# Nanobody mutations against a Hyphomicrobiales signal recognition particle protein

The binder covered a mostly helical surface of the target, a mixture of nonpolar, polar and charged side chains that ran into an adjoining loop. The target was a signal recognition particle protein from Hyphomicrobiales, or possibly one domain of it.

Target sequence: MKGILTAIAVFGFCTAAQASDVKSSQLANRLGSVLASEEACGLTYDQGAIEKFISANVAADDMSFPSMLDVMTNGNRVSLERMSPSQKTAHCTQVRRVAKSYKFVN

Starting nanobody (VHH): EVQLVESGGGVVQPGGSLRLSCAASGFTVGNNYMYWYRQAAGIERELIARIDPGGGTYYVDSVKGRFTISRDNSENTMYLQMNSLRAEDTGLYYCAKIVIIGVLVFELIWGQGTLVTVSS

Folding the sequences together gives this model.
Amino acid sequence: MKGILTAIAVFGFCTAAQASDVKSSQLANRLGSVLASEEACGLTYDQGAIEKFISANVAADDMSFPSMLDVMTNGNRVSLERMSPSQKTAHCTQVRRVAKSYKFVN
Amino acid sequence: EVQLVESGGGVVQPGGSLRLSCAASGFTVGNNYMYWYRQAAGIERELIARIDPGGGTYYVDSVKGRFTISRDNSENTMYLQMNSLRAEDTGLYYCAKIVIIGVLVFELIWGQGTLVTVSS
């Protein structure tokens, strides 16, 4: 049983990826943070704008992106629930700027 | 210390069933997003199912209707019931959990996996 504990810890740090996989993962991370923040920051996103953003930035045949986005969105939701009020204020200030840049809000 | 241990894999004929277990320690399964992934030889590890803290579930299309994710909070264990197994379901099955390591910093951690072989 001792070896099982060690293997679990090792897997948490692996981000092996080729250049295209890295780009897709980085985008999923950024978008996942913005999407997770909609409710927490009191925002309401334009769903058509989200669709347009994904269509413009994610290859049509990239089947790994939806699952990466799901994980990143949910991980960010959990992290947001643990923020102090000041941390949330700082985070939401930046999210609002990014969401505007992505045209998710006016 | 967060730990995940998968079990229940084995050899089964097409059309058969298996139930995988993910025994968790160091956290409460019912309060977390919990995942099942699988990895076939020569391909990337793929998400197959998720269970939410509230009990909501998600499945990829290739397993929807055949696989059922569940949990038993009294046993602190997540399960994957796999029915109508096909050759393409052969692979190493991992459970995973999101671990928060800083403000907006998190990662997935995995168990060692349990091997499922569907052979004709």

Residues are numbered sequentially along each chain, not by an antibody scheme. All structures and binding outcomes were computer predictions, not measurements. Each mutation was made in the template, meaning the best binder so far.

## 1. V29->S

With V29->S introduced in CDR1, the predicted affinity of the binder for the target rose. Neither residue made steady contact, but the pose shifted. Binder V103 gained packing against target R82 and binder W110 against target L5, while binder L104 lost a backbone hydrogen bond to target S79. The benefit was presumably indirect, and this mutant became the template.

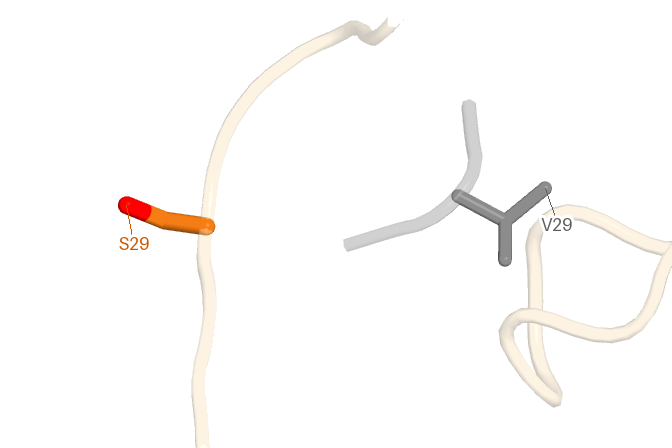
V29->S, with the old binder laid onto the new pose, the old side chain gray and the new one orange; target residues, otherwise blue, are too distant to appear. Here and below, any dashes link polar atoms that lie close in one sampled model; only those that persist from model to model count as bonds in the text.

## 2. F106->T

With F106->T in CDR3, the binder was predicted to hold the target less firmly. The phenylalanine had lain against target M72, G75 and N76, and threonine no longer reached N76. Neighbouring contacts rearranged, with binder I100 leaving target S79 and R82 for G75. A glycine leaves a shallow hollow on a helix, which a broad ring probably filled better. F106 stayed.

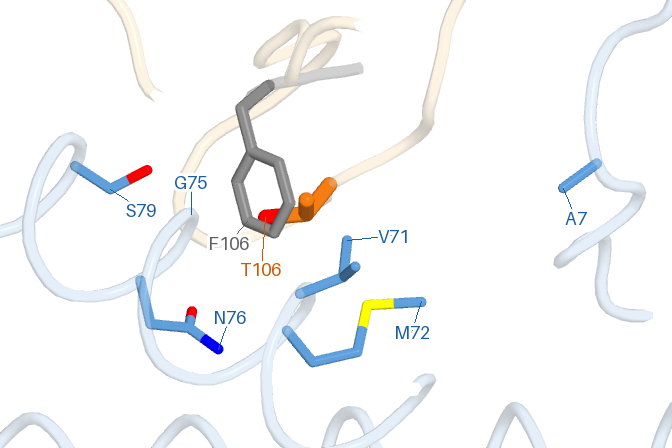
F106->T beside target M72, G75 and N76.

## 3. V103->P

V103->P in CDR3 was a gain for predicted binding. Valine had touched target R82, whereas proline also reached M83 and Q87. The backbone of binder L104 regained hydrogen bonding to target S79, although binder W110 left target L5. Proline restricts the backbone and may have set the loop in a shape that suited the end of the helix. It joined S29 in the template.

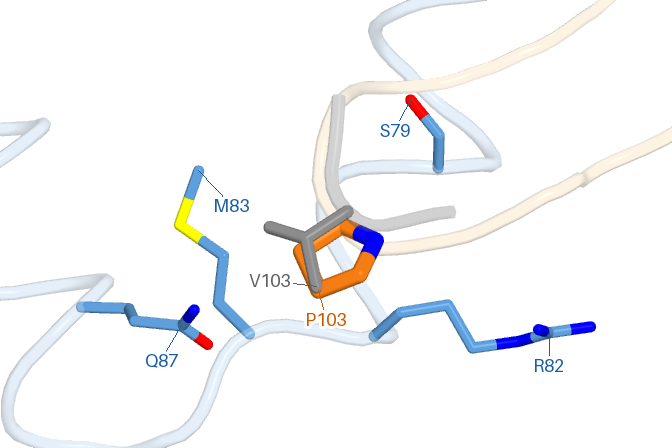
V103->P with target S79, R82, M83 and Q87.

## 4. I109->V

Predicted binding stayed put with I109->V in CDR3. Neither side chain touched the target steadily, so trimming a carbon removed no lasting contact. The template kept I109.

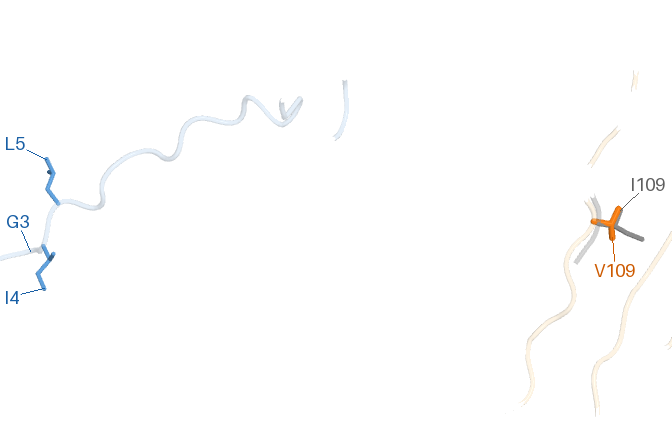
I109->V near target G3, I4 and L5.

## 5. I109->N

With I109->N introduced, the computed affinity fell sharply. The position still had no steady target contact, yet binder P103 came away from target R82 and M83, and binder L104 lost its backbone-to-backbone hydrogen bond with target S79. A polar amide here may have disturbed nonpolar packing that supported CDR3. The mutation was dropped.

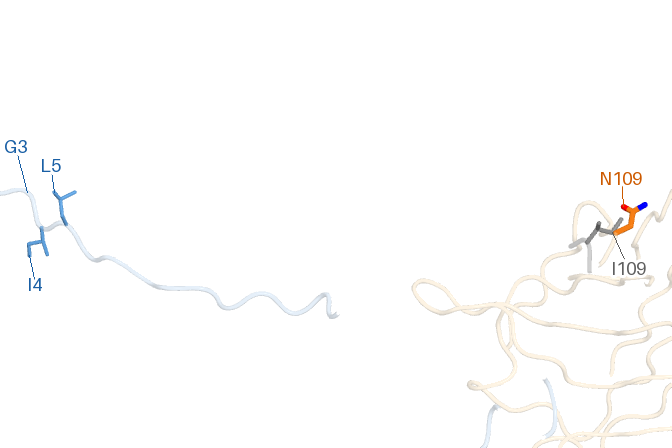
I109->N near target G3, I4 and L5.

## 6. E107->S

With E107->S in CDR3, the modelled binder held the target about as firmly. Glutamate had only grazed target T6 and A7, and serine made no lasting contact, so the charge appeared to contribute little. The template was unchanged.

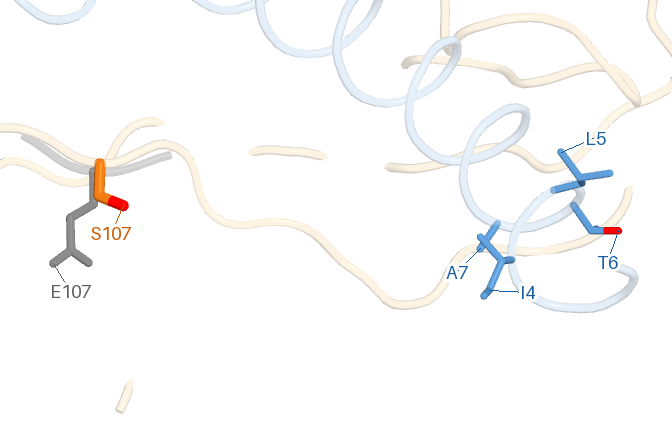
E107->S near target I4, L5, T6 and A7.

## 7. Y33->F

Y33->F in CDR1 was roughly binding-neutral in the prediction. Removing the hydroxyl cost a hydrogen bond to target R77 and the pose shifted, but the ring still rested on target N74 and V78. That hydrogen bond therefore seemed dispensable. Y33 was retained.

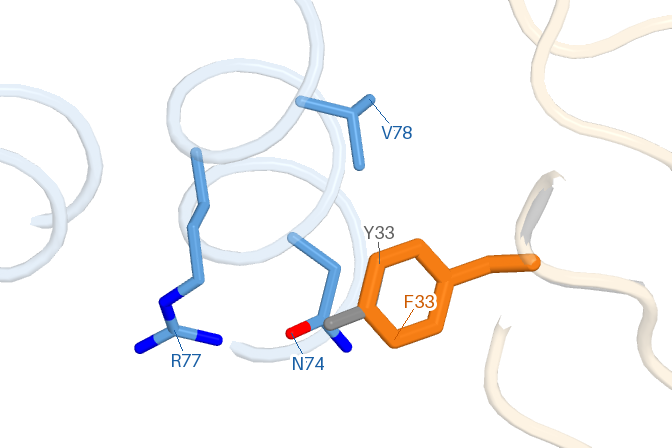
Y33->F with target N74, R77 and V78.

## 8. L108->T

Predicted binding went down steeply with L108->T in CDR3. Leucine had made a hydrophobic contact with target V71, and the mutant could not be placed reliably on the target. Shorter and more polar, threonine probably covered that valine poorly, though there were no trustworthy new contacts to check. L108 stayed.

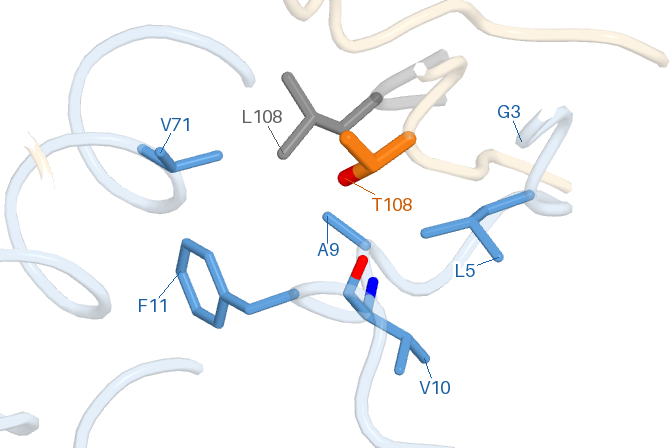
L108->T laid onto the earlier design's pose, with target V71, L5, V10 and F11.

## 9. I109->F

With I109->F introduced, the predicted affinity held about steady. Like isoleucine, phenylalanine found no stable partner on the target. Since valine was also tolerated and asparagine was not, nonpolar character seemed to matter more than size here. The template again kept I109.

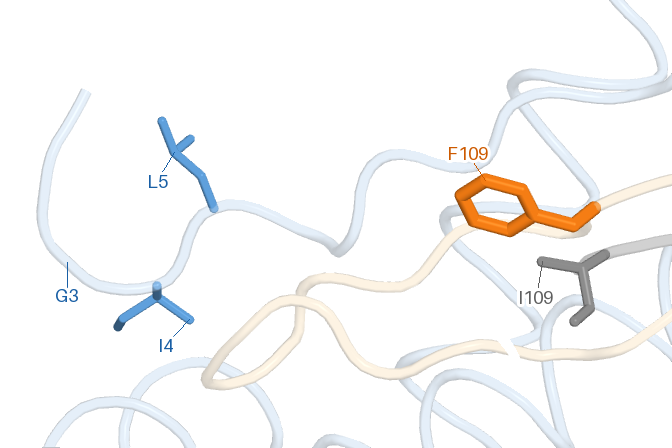
I109->F near target G3, I4 and L5.

## 10. L104->V

With L104->V in CDR3, the binder was expected to hold the target far less firmly. Leucine had nestled against target L80, M83 and H91 while its backbone hydrogen-bonded to target S79. Valine kept only the M83 contact, the pose shifted, and binder P103 lost target R82 and M83. Valine branches next to the backbone, which may have hindered the conformation needed for those hydrogen bonds. The mutant was set aside.

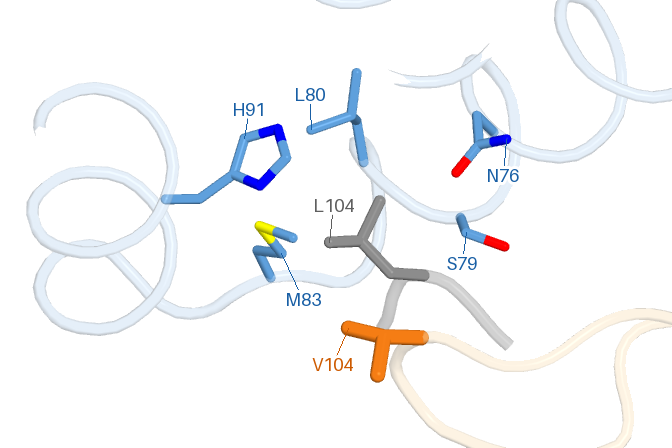
L104->V with target S79, L80, M83 and H91.

## 11. L104->G

L104->G was a gain for computed binding. Glycine gave up the packing against target L80, M83 and H91 but preserved the backbone-to-backbone hydrogen bond with target S79, and binder V105 added a backbone hydrogen bond to the same serine. Glycine's flexibility plausibly let the main chain fit better, outweighing the lost side chain. G104 was carried forward with S29 and P103.

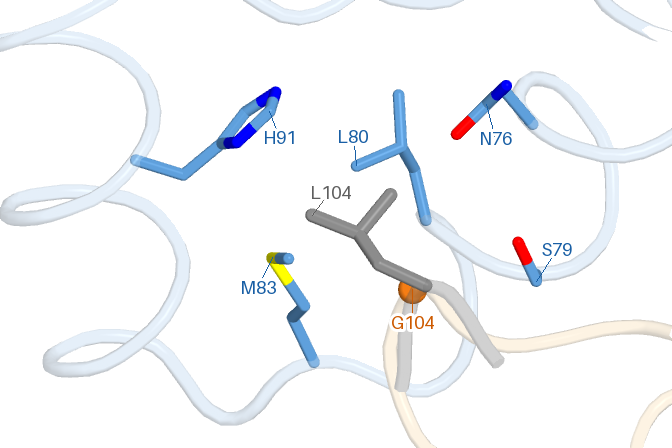
L104->G with target S79, L80, M83 and H91.

## 12. I101->Y

Modelled binding went down with I101->Y in CDR3. Neither residue contacted the target consistently, but the backbone hydrogen bond from binder V105 to target S79 disappeared. The bulkier ring may have nudged the loop out of position. I101 stayed.

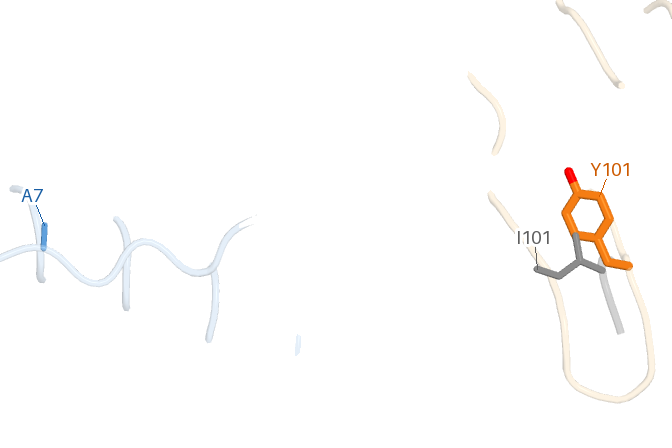
I101->Y near target A7.

## 13. F106->S

With F106->S introduced, the expected affinity fell a long way. The ring had covered target M72, G75 and N76, and without it no dependable pose emerged. Together with the threonine mutant, this suggested that small polar side chains could not replace its broad nonpolar surface. The template kept F106.

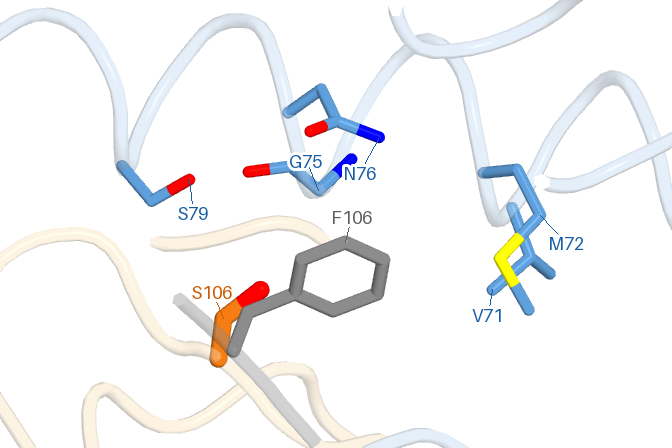
F106->S laid onto the earlier design's pose, with target M72, G75 and N76.

## 14. G104->E

With G104->E, the binder was predicted to hold the target much less firmly. Glutamate only brushed target S79 and M83, and glycine's backbone hydrogen bond was gone. In the shifted pose, binder I100 lost target S79, and binder P103 lost target R82 and M83. Glutamate offered neither glycine's flexibility nor leucine's hydrophobic packing, which may explain why it fared badly. G104 stayed.

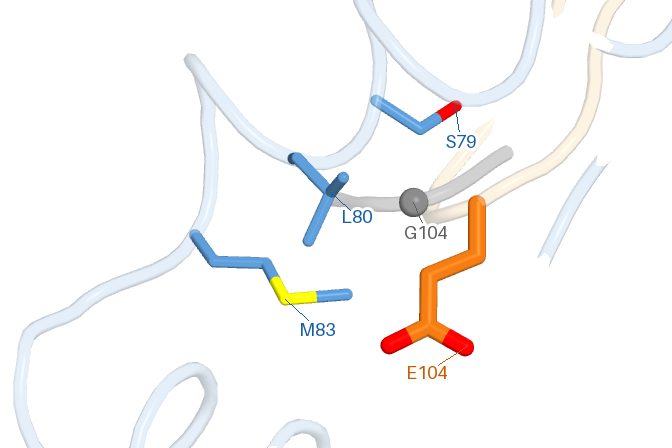
G104->E with target S79, L80 and M83.

## 15. P103->N

P103->N was a large loss for predicted binding. Proline had sat against target R82, M83 and Q87, whereas asparagine made no steady contact. The pose shifted, and binder G104 and V105 both lost their backbone hydrogen bonds to target S79. This supported the idea that proline both supplied packing and organised the neighbouring backbone. P103 was retained.

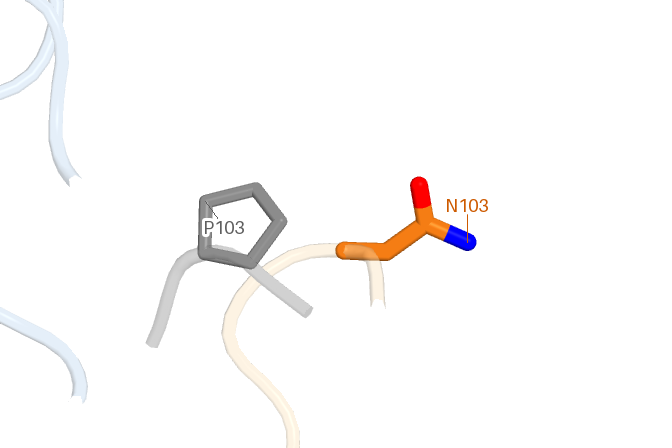
P103->N, with the old binder laid onto the new pose and no target residue near enough to draw.

## 16. Y35->A

Computed binding went down sharply with Y35->A in CDR1. Tyrosine had hydrogen-bonded to target D70 and N74 and leaned on V71. Alanine kept none of these contacts, and the binder adopted a different pose. Y35 probably anchored the interface, although this mutation could not separate the ring's contribution from the hydroxyl's. The template kept Y35.

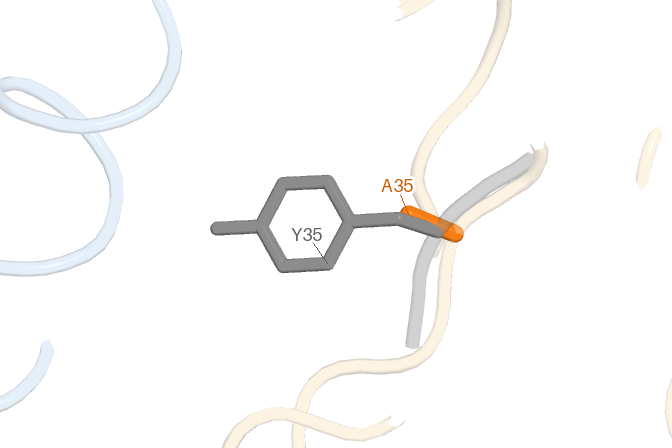
Y35->A, with the old binder laid onto the new pose and no target residue near enough to draw.

## The final design

The best design combined V29->S, V103->P and L104->G. It was predicted to bind far better than the starting nanobody, and its interface was modelled with confidence.

Final sequence: EVQLVESGGGVVQPGGSLRLSCAASGFTSGNNYMYWYRQAAGIERELIARIDPGGGTYYVDSVKGRFTISRDNSENTMYLQMNSLRAEDTGLYYCAKIVIIGPGVFELIWGQGTLVTVSS

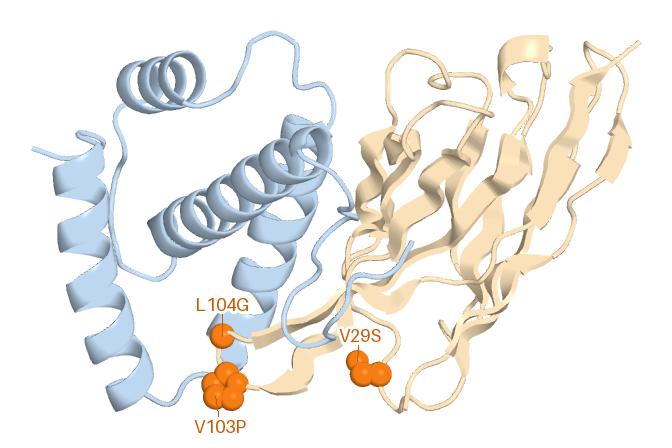
The whole final complex, with the target pale blue, the binder pale orange and the side chains that differ from the start as orange spheres.

## What this target wants from a binder

The predictions favoured large side chains along the target helix: tyrosine at binder position 35 for target D70, V71 and N74, phenylalanine at 106 over target M72, G75 and N76, and leucine at 108 against target V71. Either tyrosine or phenylalanine served at binder position 33. Binder R50 formed a salt bridge with target D70, and binder L47, I98 and I100 added packing, but these were never mutated.

Near the end of the helix, the predictions favoured proline at binder position 103 and glycine at 104, with the backbone of G104 and V105 hydrogen-bonded to target S79. Away from direct contact, they preferred serine over valine at binder position 29, isoleucine over tyrosine at 101, and a nonpolar residue at 109.

The binder changes they argued against were alanine at 35, small polar residues at 106 or 108, asparagine at 103 or 109, and valine or glutamate at 104.